Substitutions in an Antibody Fv Directed at the Act Minimal PKS Acyl Carrier Protein

The target was the Act minimal PKS acyl carrier protein from Streptomyces, and the binder was an antibody Fv. All complexes and all binding outcomes below were computed with a structure prediction model; none was measured in the laboratory. Binder residues carry the prefix H: (heavy chain) or L: (light chain) and are numbered sequentially along each chain; target residues are introduced as such.

Target sequence: MSALTVDDLKKLLAETAGEDDSVDLAGELDTPFVDLGYDSLALLETAAVLQQRYGIALTDETVGRLGTPRELLDEVNTTPATA

Starting design, the first reference: VH: QVQLQQSDAELVKPGASVKISCKASGYTSRRDYMHWAKQKPEQGLEWIGYIFMYSGIIKYNEKFKGKATLTADKSSSTAYMQLNSLTSEDSAVYFCKRIPRHHWGQGTTLTVSS VL: DIQMTQSPASLSVSVGETVTITCRASENIGNYLAWYQQKQGKSPQLLVYAVSKLGDGVPSRFSGSGSGTQYSLKINSLQSEDFGSYYCQHSNWEGSTFGGGTRLEIK

A model of the two together, with the target as the first chain:
């Protein structure tokens, strides 16, 4: 379906968790979210924005097991958007 | 320059309490996991706990519950660790450490002496 | 609680040799692992984060690897400034554990 990019994810995380001037997300795709300063609330808020804007529904269980930006991006890009 | 500046060394009596500070500077994000660790002379590092500076959520090593209390002042970007009911076993260097980027404070030496 | 078993506890080696230090986790810890170097009387310094990513300014003779429950720090062509203590650390949202440490001494 539609493919979100690393830049798209960076913007979404900045909207939900605020900008971090020290994080280059493209270089940190396999770094745990906790090691980048993101918490579970920031990820749940990002999932809500993904549903609202792109129709991509990730369950709280799915979001809870996604530990890195690459895992989240891959999950988003393999989840069909709903009408 | 990112800097974690810890408070000065302490010499205290058994039974007292001490509060060690860790002031963060040199960056704009407040999404810090501020960790604390203990290192006795010639021994390894032992994790005490963290406080997430943004939300105030705290996790403790079970061993340090009741011994250590973590707090923060978000307006000054300062984390605190209070150690209670001090004994000679609490004599150590205590470090704060930031995630992300894994910056370390310089350490605060605590000596508990009768 | 996750336990981290670090080995060896100490190692005596010569400049130019290759050293491997290991950490074994009591359960799968994925990418939630970092390595630090600590010189006598100093604060620890980051070497490797997320298992294999070098910290800023860390020489390329350092490398990290591993997955699941077994992780390694490798030092190729040891230099005189590499002597000191080394620690692994697991960290996630629930907490953290340090390995017991490895003291690396000149032979």
């Amino acid at each position: 379906m539609s493919a979100l990019t690393v830049d798209d994810l960076k913007k979404l995380l900045a909207e939900t968790a605020g900008e971090d001037d020290s994080v280059d997300l493209a270089g940190e795709l396999d770094t745990p979210f906790v090691d980048l300063g993101y918490d579970s609330l920031a990820l749940l808020e990002t999932a809500a924005v993904l549903q609202q804007r792109y129709g991509i529904a990730l369950t709280d269980e799915t979001v809870g097991r996604l530990g890195t930006p690459r895992e989240l991006l891959d999950e988003v890009n393999t989840t069909p958007a709903t009408a | 320059q990112v800097q974690l500046q810890q408070s000065d060394a302490e010499l205290v009596k058994p039974g007292a309490s001490v509060k060690i500070s860790c002031k963060a500077s040199g960056y704009t994000s407040r999404r810090d996991y501020m960790h604390w660790a203990k290192q006795k002379p010639e021994q390894g590092l032992e994790w005490i706990g963290y406080i997430f500076m943004y939300s105030g959520i705290i996790k403790y090593n079970e061993k340090f519950k009741g011994k250590a209390t973590l707090t923060a002042d978000k307006s000054s970007s300062t984390a605190y660790m209070q150690l209670n009911s001090l004994t000679s076993e609490d004599s150590a260097v205590y470090f704060c450490k930031r995630i992300p980027r894994h910056h370390w404070g310089q350490g605060t030496t605590l000596t508990v002496s009768s | 609680d996750i336990q981290m078993t670090q080995s060896p506890a100490s190692l005596s080696v010569s400049v130019g040799e290759t050293v491997t230090i290991t950490c074994r986790a009591s359960e799968n810890i994925g990418n939630y692992l970092a390595w630090y170097q600590q010189k006598q009387g100093k604060s620890p310094q980051l070497l490797v984060y997320a298992v294999s990513k070098l910290g800023d300014g860390v020489p390329s003779r350092f490398s990290g690897s591993g997955s699941g429950t077994q992780y390694s720090l490798k030092i190729n062509s040891l230099q005189s400034e590499d002597f000191g203590s080394y620690y692994c650390q697991h960290s996630n949202w629930e907490g953290s554990t340090f390995g017991g440490g490895t003291r690396l001494e000149i032979k």

1. The first mutant carried L:W93L, in CDR-L3. In the reference, L:W93 packed against target V34, D39 and L43, and its side chain hydrogen-bonded to the backbone of target Y38. L:W93L — predicted call: much worse. The reference was kept. The mutant was not placed reliably, so no new contacts could be read. Leucine lacks both the aromatic surface and the polar N–H group of tryptophan, which probably left this patch poorly filled.

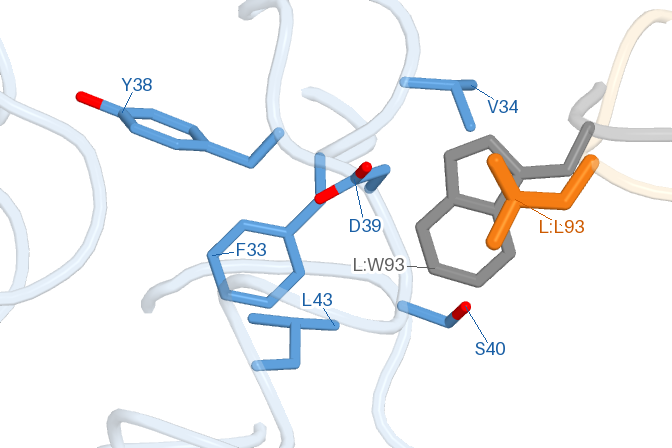
Close-up of L:W93L with target residues V34, Y38, D39 and L43 (old side chain gray, new one orange, target residues blue). Here and below, any dashes link polar atoms that lie close in one sampled model; the description keeps to bonds found in a majority of the models.

2. The next mutant carried L:N92S, also in CDR-L3. L:N92 sat at the edge of the interface and only grazed target V34. Predicted binding affinity following L:N92S turned out higher, by a clear margin, and L:S92 was carried forward in the new reference. The serine grazed V34 much as the asparagine had, so the contacts did not explain the gain.

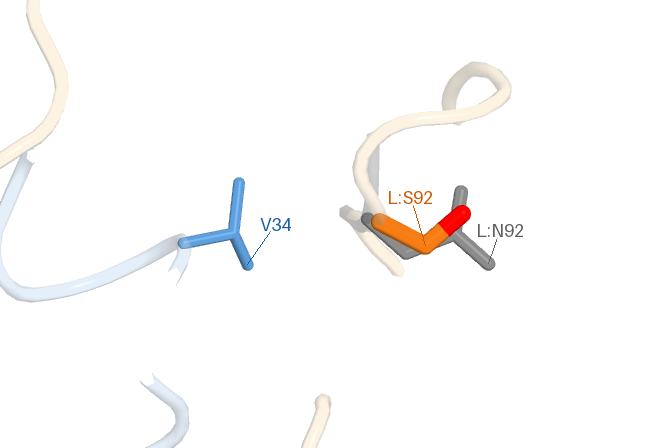
Close-up of L:N92S beside target residue V34.

3. Three light-chain substitutions were then made together: L:Y49H, L:A50L and L:W93F. L:Y49, a framework residue next to CDR-L2, hydrogen-bonded to target E28 and packed on E28 and T31. L:A50, in CDR-L2, packed on target T31. L:W93 held target V34, D39, S40 and L43 and hydrogen-bonded to the backbone of Y38. Introducing the three substitutions into the binder was predicted to lower its affinity for the target substantially, and the reference stood. No dependable pose was obtained, so the new side chains could not be assigned contacts. Because the substitutions were tested together, the loss could not be traced to any one of them.

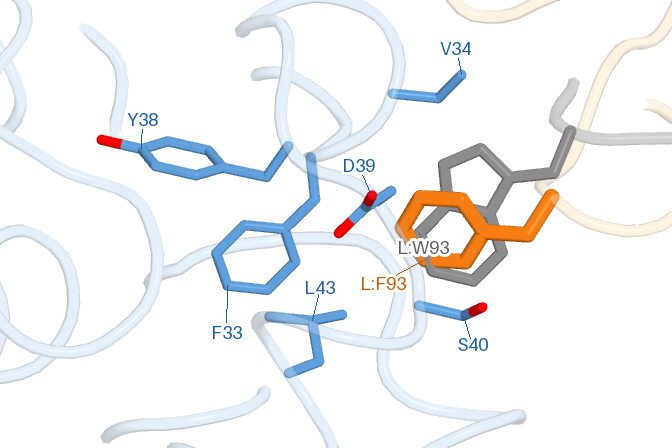
Close-up of L:W93F with target residues F33, V34, Y38, D39, S40 and L43.

4. The L:N31D mutant changed a CDR-L1 residue whose side chain hydrogen-bonded to the backbone of target D30 and packed on target P32. The mutant was predicted to be a looser binder than the reference, which was retained. L:D31 still packed on P32 but lost the hydrogen bond. Elsewhere, H:R31 gave up its salt bridge with target D39 and its hydrogen bond to the backbone of G37, gaining one to the backbone of G18; H:T28 gained hydrogen bonds to target D21, and L:A50 lost T31. A likely contributor was the new negative charge placed close to the acidic target residue D30.

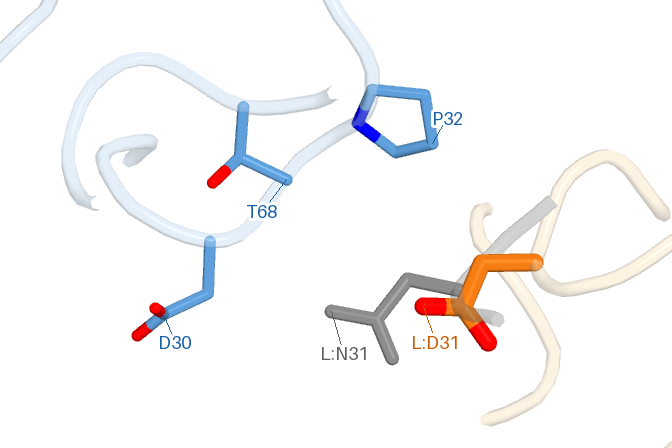
Close-up of L:N31D with target residues D30, P32 and T68.

5. The substitution L:K53Y fell in CDR-L2, where the lysine side chain hydrogen-bonded to the backbone of target G27. Predicted binding to the target was examined for this mutant, and the result was a large loss relative to the reference, which was left unchanged. L:Y53 packed on target E28 instead, without the bond to G27, and H:H102 lost its hydrogen bond and packing on target D35. Tyrosine carries no positive charge, which was probably a disadvantage beside the acidic E28.

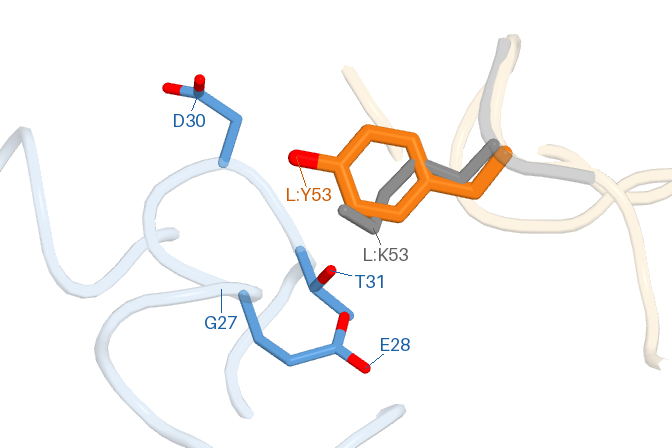
Close-up of L:K53Y with target residues G27, E28, D30 and T31.

6. L:N31V returned to the CDR-L1 position that hydrogen-bonded to the backbone of target D30 and packed on P32. L:N31V — predicted call: much worse. The reference was kept. L:V31 still packed on P32, but its nonpolar side chain could not replace the hydrogen bond. L:A50 also lost target T31. New contacts in the heavy chain, H:F52 on target G37 and a salt bridge from H:R101 to E28, did not compensate. The lost polar contact was the simplest explanation.

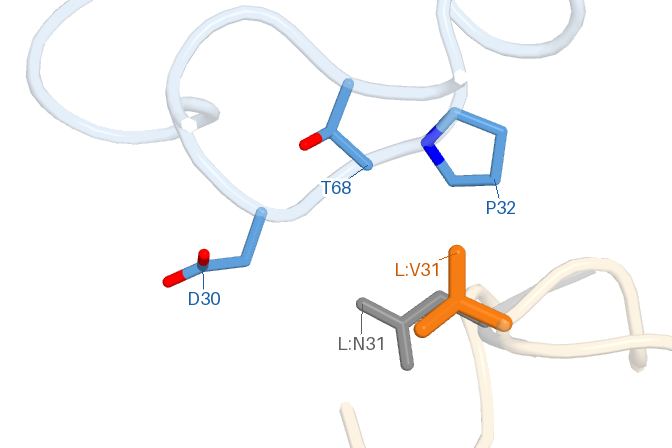
Close-up of L:N31V with target residues D30, P32 and T68.

7. L:K53T revisited the CDR-L2 lysine and its hydrogen bond to the backbone of target G27. Predicted binding affinity following L:K53T turned out lower, though not drastically so, and the reference remained in place. L:T53 formed no lasting contact with the target. Threonine is shorter than lysine and uncharged, so it probably could not reach the same partner.

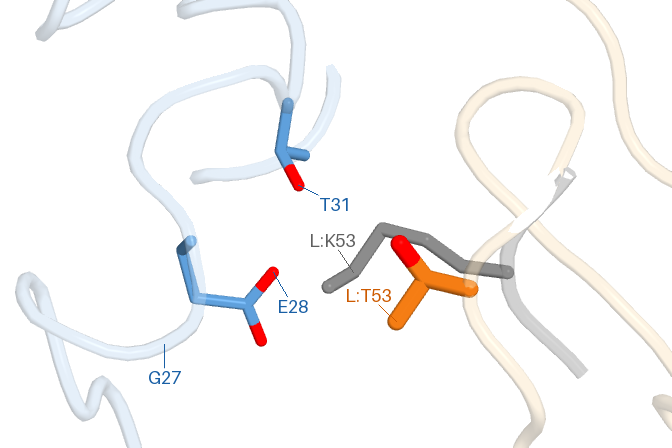
Close-up of L:K53T with target residues G27, E28 and T31.

8. The L:S91F mutant altered CDR-L3 at a residue that had only brushed target V34. Introducing L:S91F into the binder was predicted to raise its affinity for the target clearly, and L:F91 joined L:S92 in the new reference. The phenylalanine packed on target V34 and D35. Its larger, aromatic side chain probably covered nonpolar surface at V34 that serine had left open.

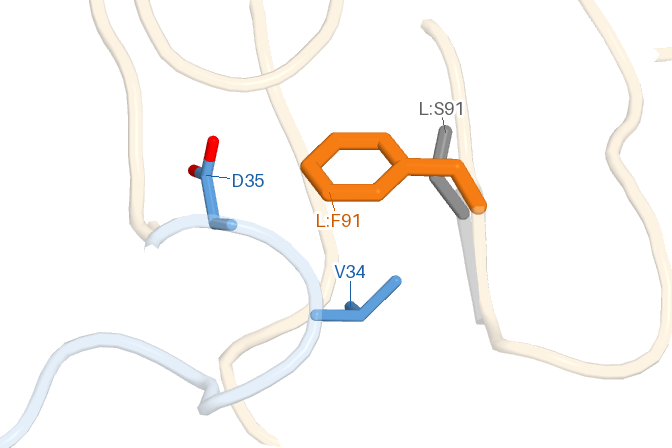
Close-up of L:S91F with target residues V34 and D35.

9. L:N31V was examined again, now in the reference carrying L:S92 and L:F91. The asparagine made the same contacts as before: a hydrogen bond to the backbone of target D30 and packing on P32. The mutant was predicted to be a looser binder than the reference, by a plain margin, and was not carried forward. L:V31 again kept P32 and lost the hydrogen bond. As in the earlier background, the missing polar contact was the likely cause.

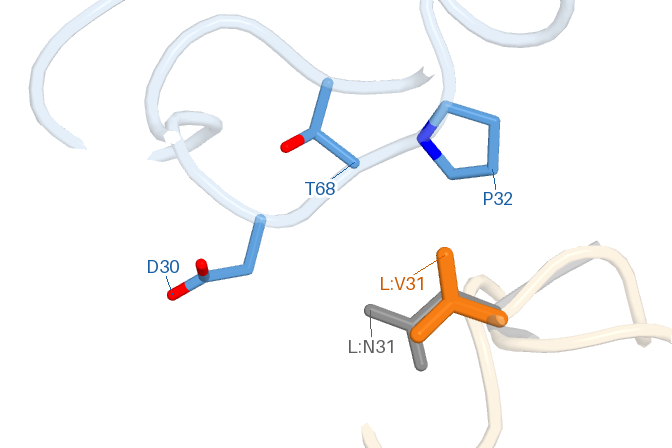
Close-up of L:N31V in the later reference, with target residues D30, P32 and T68.

10. L:Y49L replaced the framework tyrosine that hydrogen-bonded to target E28 and packed on E28 and T31. Predicted binding to the target was examined for this mutant, and the result was a large loss relative to the reference, which was kept. The mutant could not be positioned with any certainty. Leucine has neither a hydroxyl group to bond with E28 nor an aromatic ring, and one or both absences probably mattered.

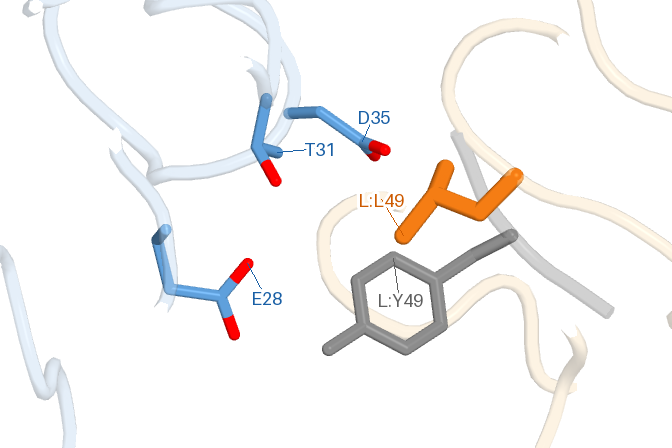
Close-up of L:Y49L with target residues E28, T31 and D35.

11. H:I99D was made in CDR-H3, where the isoleucine packed on target D35. H:I99D — predicted call: worse. The reference was unchanged. H:D99 placed a negative charge close to the negative charge of D35, and repulsion between them probably contributed. L:F91 lost its packing on D35 and L:Y49 its packing on E28. Gains elsewhere, including a salt bridge from L:K53 to target E28, did not offset the change.

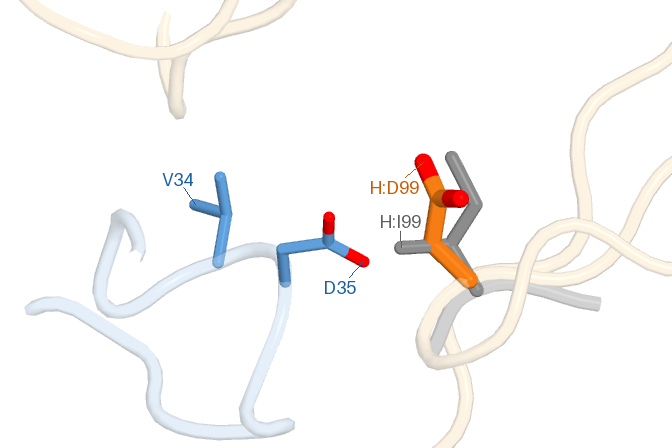
Close-up of H:I99D with target residues V34 and D35.

12. Three substitutions were combined across both chains: H:R31T, L:Y49G and L:A50V. H:R31, in CDR-H1, packed on target A17 and G37, hydrogen-bonded to the backbone of both, and formed a salt bridge with D39. L:Y49 held target E28 and T31, and L:A50 packed on T31. Predicted binding affinity following these substitutions turned out much lower, and the reference was retained. No trustworthy pose emerged. The triple change removed a positive charge and an aromatic side chain together, so their separate effects remained unknown.

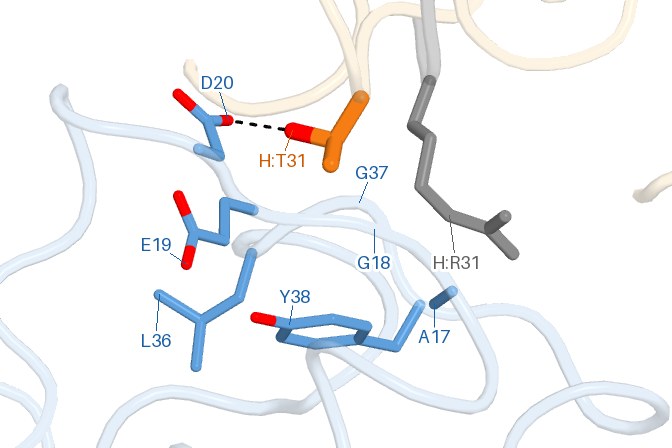
Close-up of H:R31T with target residues A17, G18, E19, D20, L36, G37 and Y38.

13. The next mutant combined H:Y33S, H:F52Y and L:G95S. H:Y33, in CDR-H1, packed on target V34 and G37 and hydrogen-bonded to the backbone of Y38. H:F52, in CDR-H2, packed on target D39, and L:G95, in CDR-L3, had no lasting contact. Introducing the three substitutions into the binder was predicted to raise its affinity for the target clearly, and all three entered the new reference. H:S33 and L:S95 made no steady contact, whereas H:Y52 packed on target Y38 and D39 and hydrogen-bonded to the backbone of Y38. H:R31 lost its salt bridge with D39 and its bonds to the backbone of A17 and G37 but packed on D20; H:S29 also packed on D20, and H:R30 on G18. The hydroxyl of H:Y52 may have made up for the bond lost with H:Y33, but the gain belonged to the set, not to any one member.

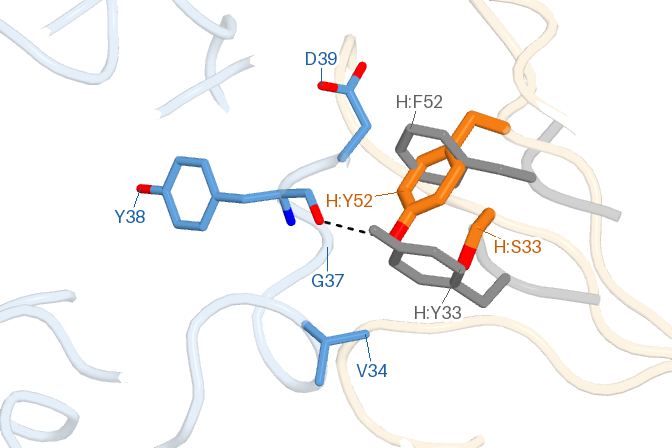
Close-up of H:Y33S and H:F52Y with target residues V34, G37, Y38 and D39.

14. L:Y32D changed a CDR-L1 tyrosine that packed on target P32 and V34. The mutant was predicted to be a far looser binder than the reference, which was kept. Its placement was too uncertain for contacts to be read. A small, charged aspartate was probably a poor substitute for an aromatic ring against the nonpolar P32 and V34.

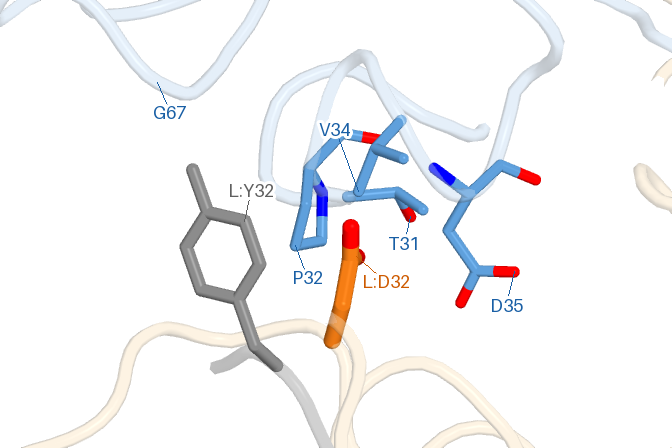
Close-up of L:Y32D, laid onto the pose of the earlier design, with target residues T31, P32, V34, D35 and G67.

15. Three heavy-chain substitutions were made together: H:R30H, H:I57L and H:R101T. H:R30, in CDR-H1, packed on target G18; H:I57, in CDR-H2, packed on D39 and L41; and H:R101, in CDR-H3, packed on S22 and formed a salt bridge with E28. Predicted binding to the target was examined for this mutant, and the result was a large loss relative to the reference, which stood. H:H30 only skimmed target A17 and G18, H:L57 kept the contacts of the isoleucine, and H:T101 made no steady contact. H:P100 also lost its packing on D20. The lost salt bridge with E28 was a plausible contributor, but the substitutions were not separated.

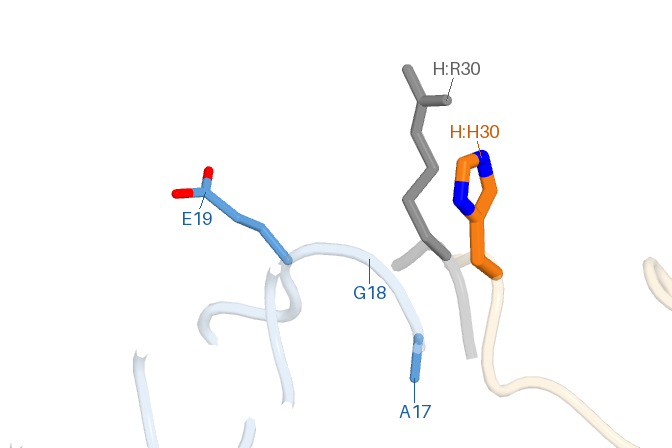
Close-up of H:R30H with target residues A17, G18 and E19.

The best design overall was the mutant of trial 13, carrying L:N92S, L:S91F, H:Y33S, H:F52Y and L:G95S. It was predicted to bind far better than the starting design.

Final design: VH: QVQLQQSDAELVKPGASVKISCKASGYTSRRDSMHWAKQKPEQGLEWIGYIYMYSGIIKYNEKFKGKATLTADKSSSTAYMQLNSLTSEDSAVYFCKRIPRHHWGQGTTLTVSS VL: DIQMTQSPASLSVSVGETVTITCRASENIGNYLAWYQQKQGKSPQLLVYAVSKLGDGVPSRFSGSGSGTQYSLKINSLQSEDFGSYYCQHFSWESSTFGGGTRLEIK

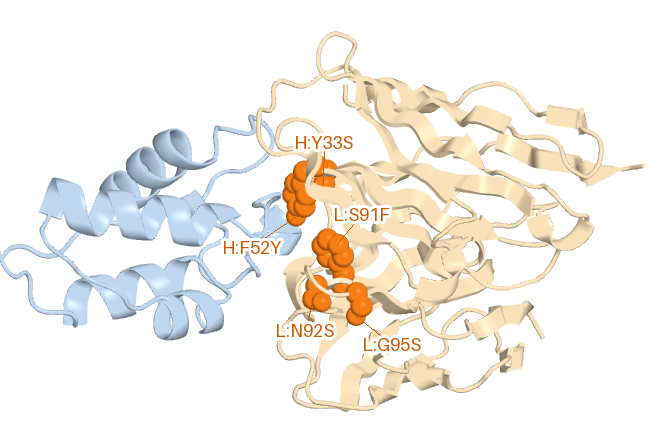
The whole final complex, with the target pale blue, the binder pale orange and the side chains that differ from the start shown as orange spheres.

What this target wants from a binder

The predictions favored a binder that answered two features of this surface: a nonpolar patch around target P32 and V34, and the many acidic residues around it.

On the light chain, they favored aromatic side chains at L:32, L:91 and L:93. Tryptophan was the safest choice at L:93: leucine was predicted to be much worse, and phenylalanine failed in a combination that left its own effect open. Tyrosine was favored at L:49, where leucine alone fared badly and histidine and glycine appeared only in losing combinations. Asparagine was favored at L:31, since aspartate and valine both lost the hydrogen bond to the backbone of target D30. Lysine was favored at L:53, near target E28, over tyrosine and threonine. Serine was preferred at L:92 for reasons the contacts did not show.

On the heavy chain, a nonpolar residue was favored over aspartate at H:99, beside target D35. In the final model, H:R98 and H:R101 formed salt bridges with target D20 and E28, and H:R31 packed among several target residues. Keeping these arginines seemed prudent, although H:R31 and H:R101 were changed only in combinations and H:R98 was never tested. Tyrosine at H:52 came with a gain shared with H:Y33S and L:G95S.

Above all, the predictions advised against adding acidic side chains facing this target: aspartate at L:31, L:32 and H:99 was predicted to weaken binding each time.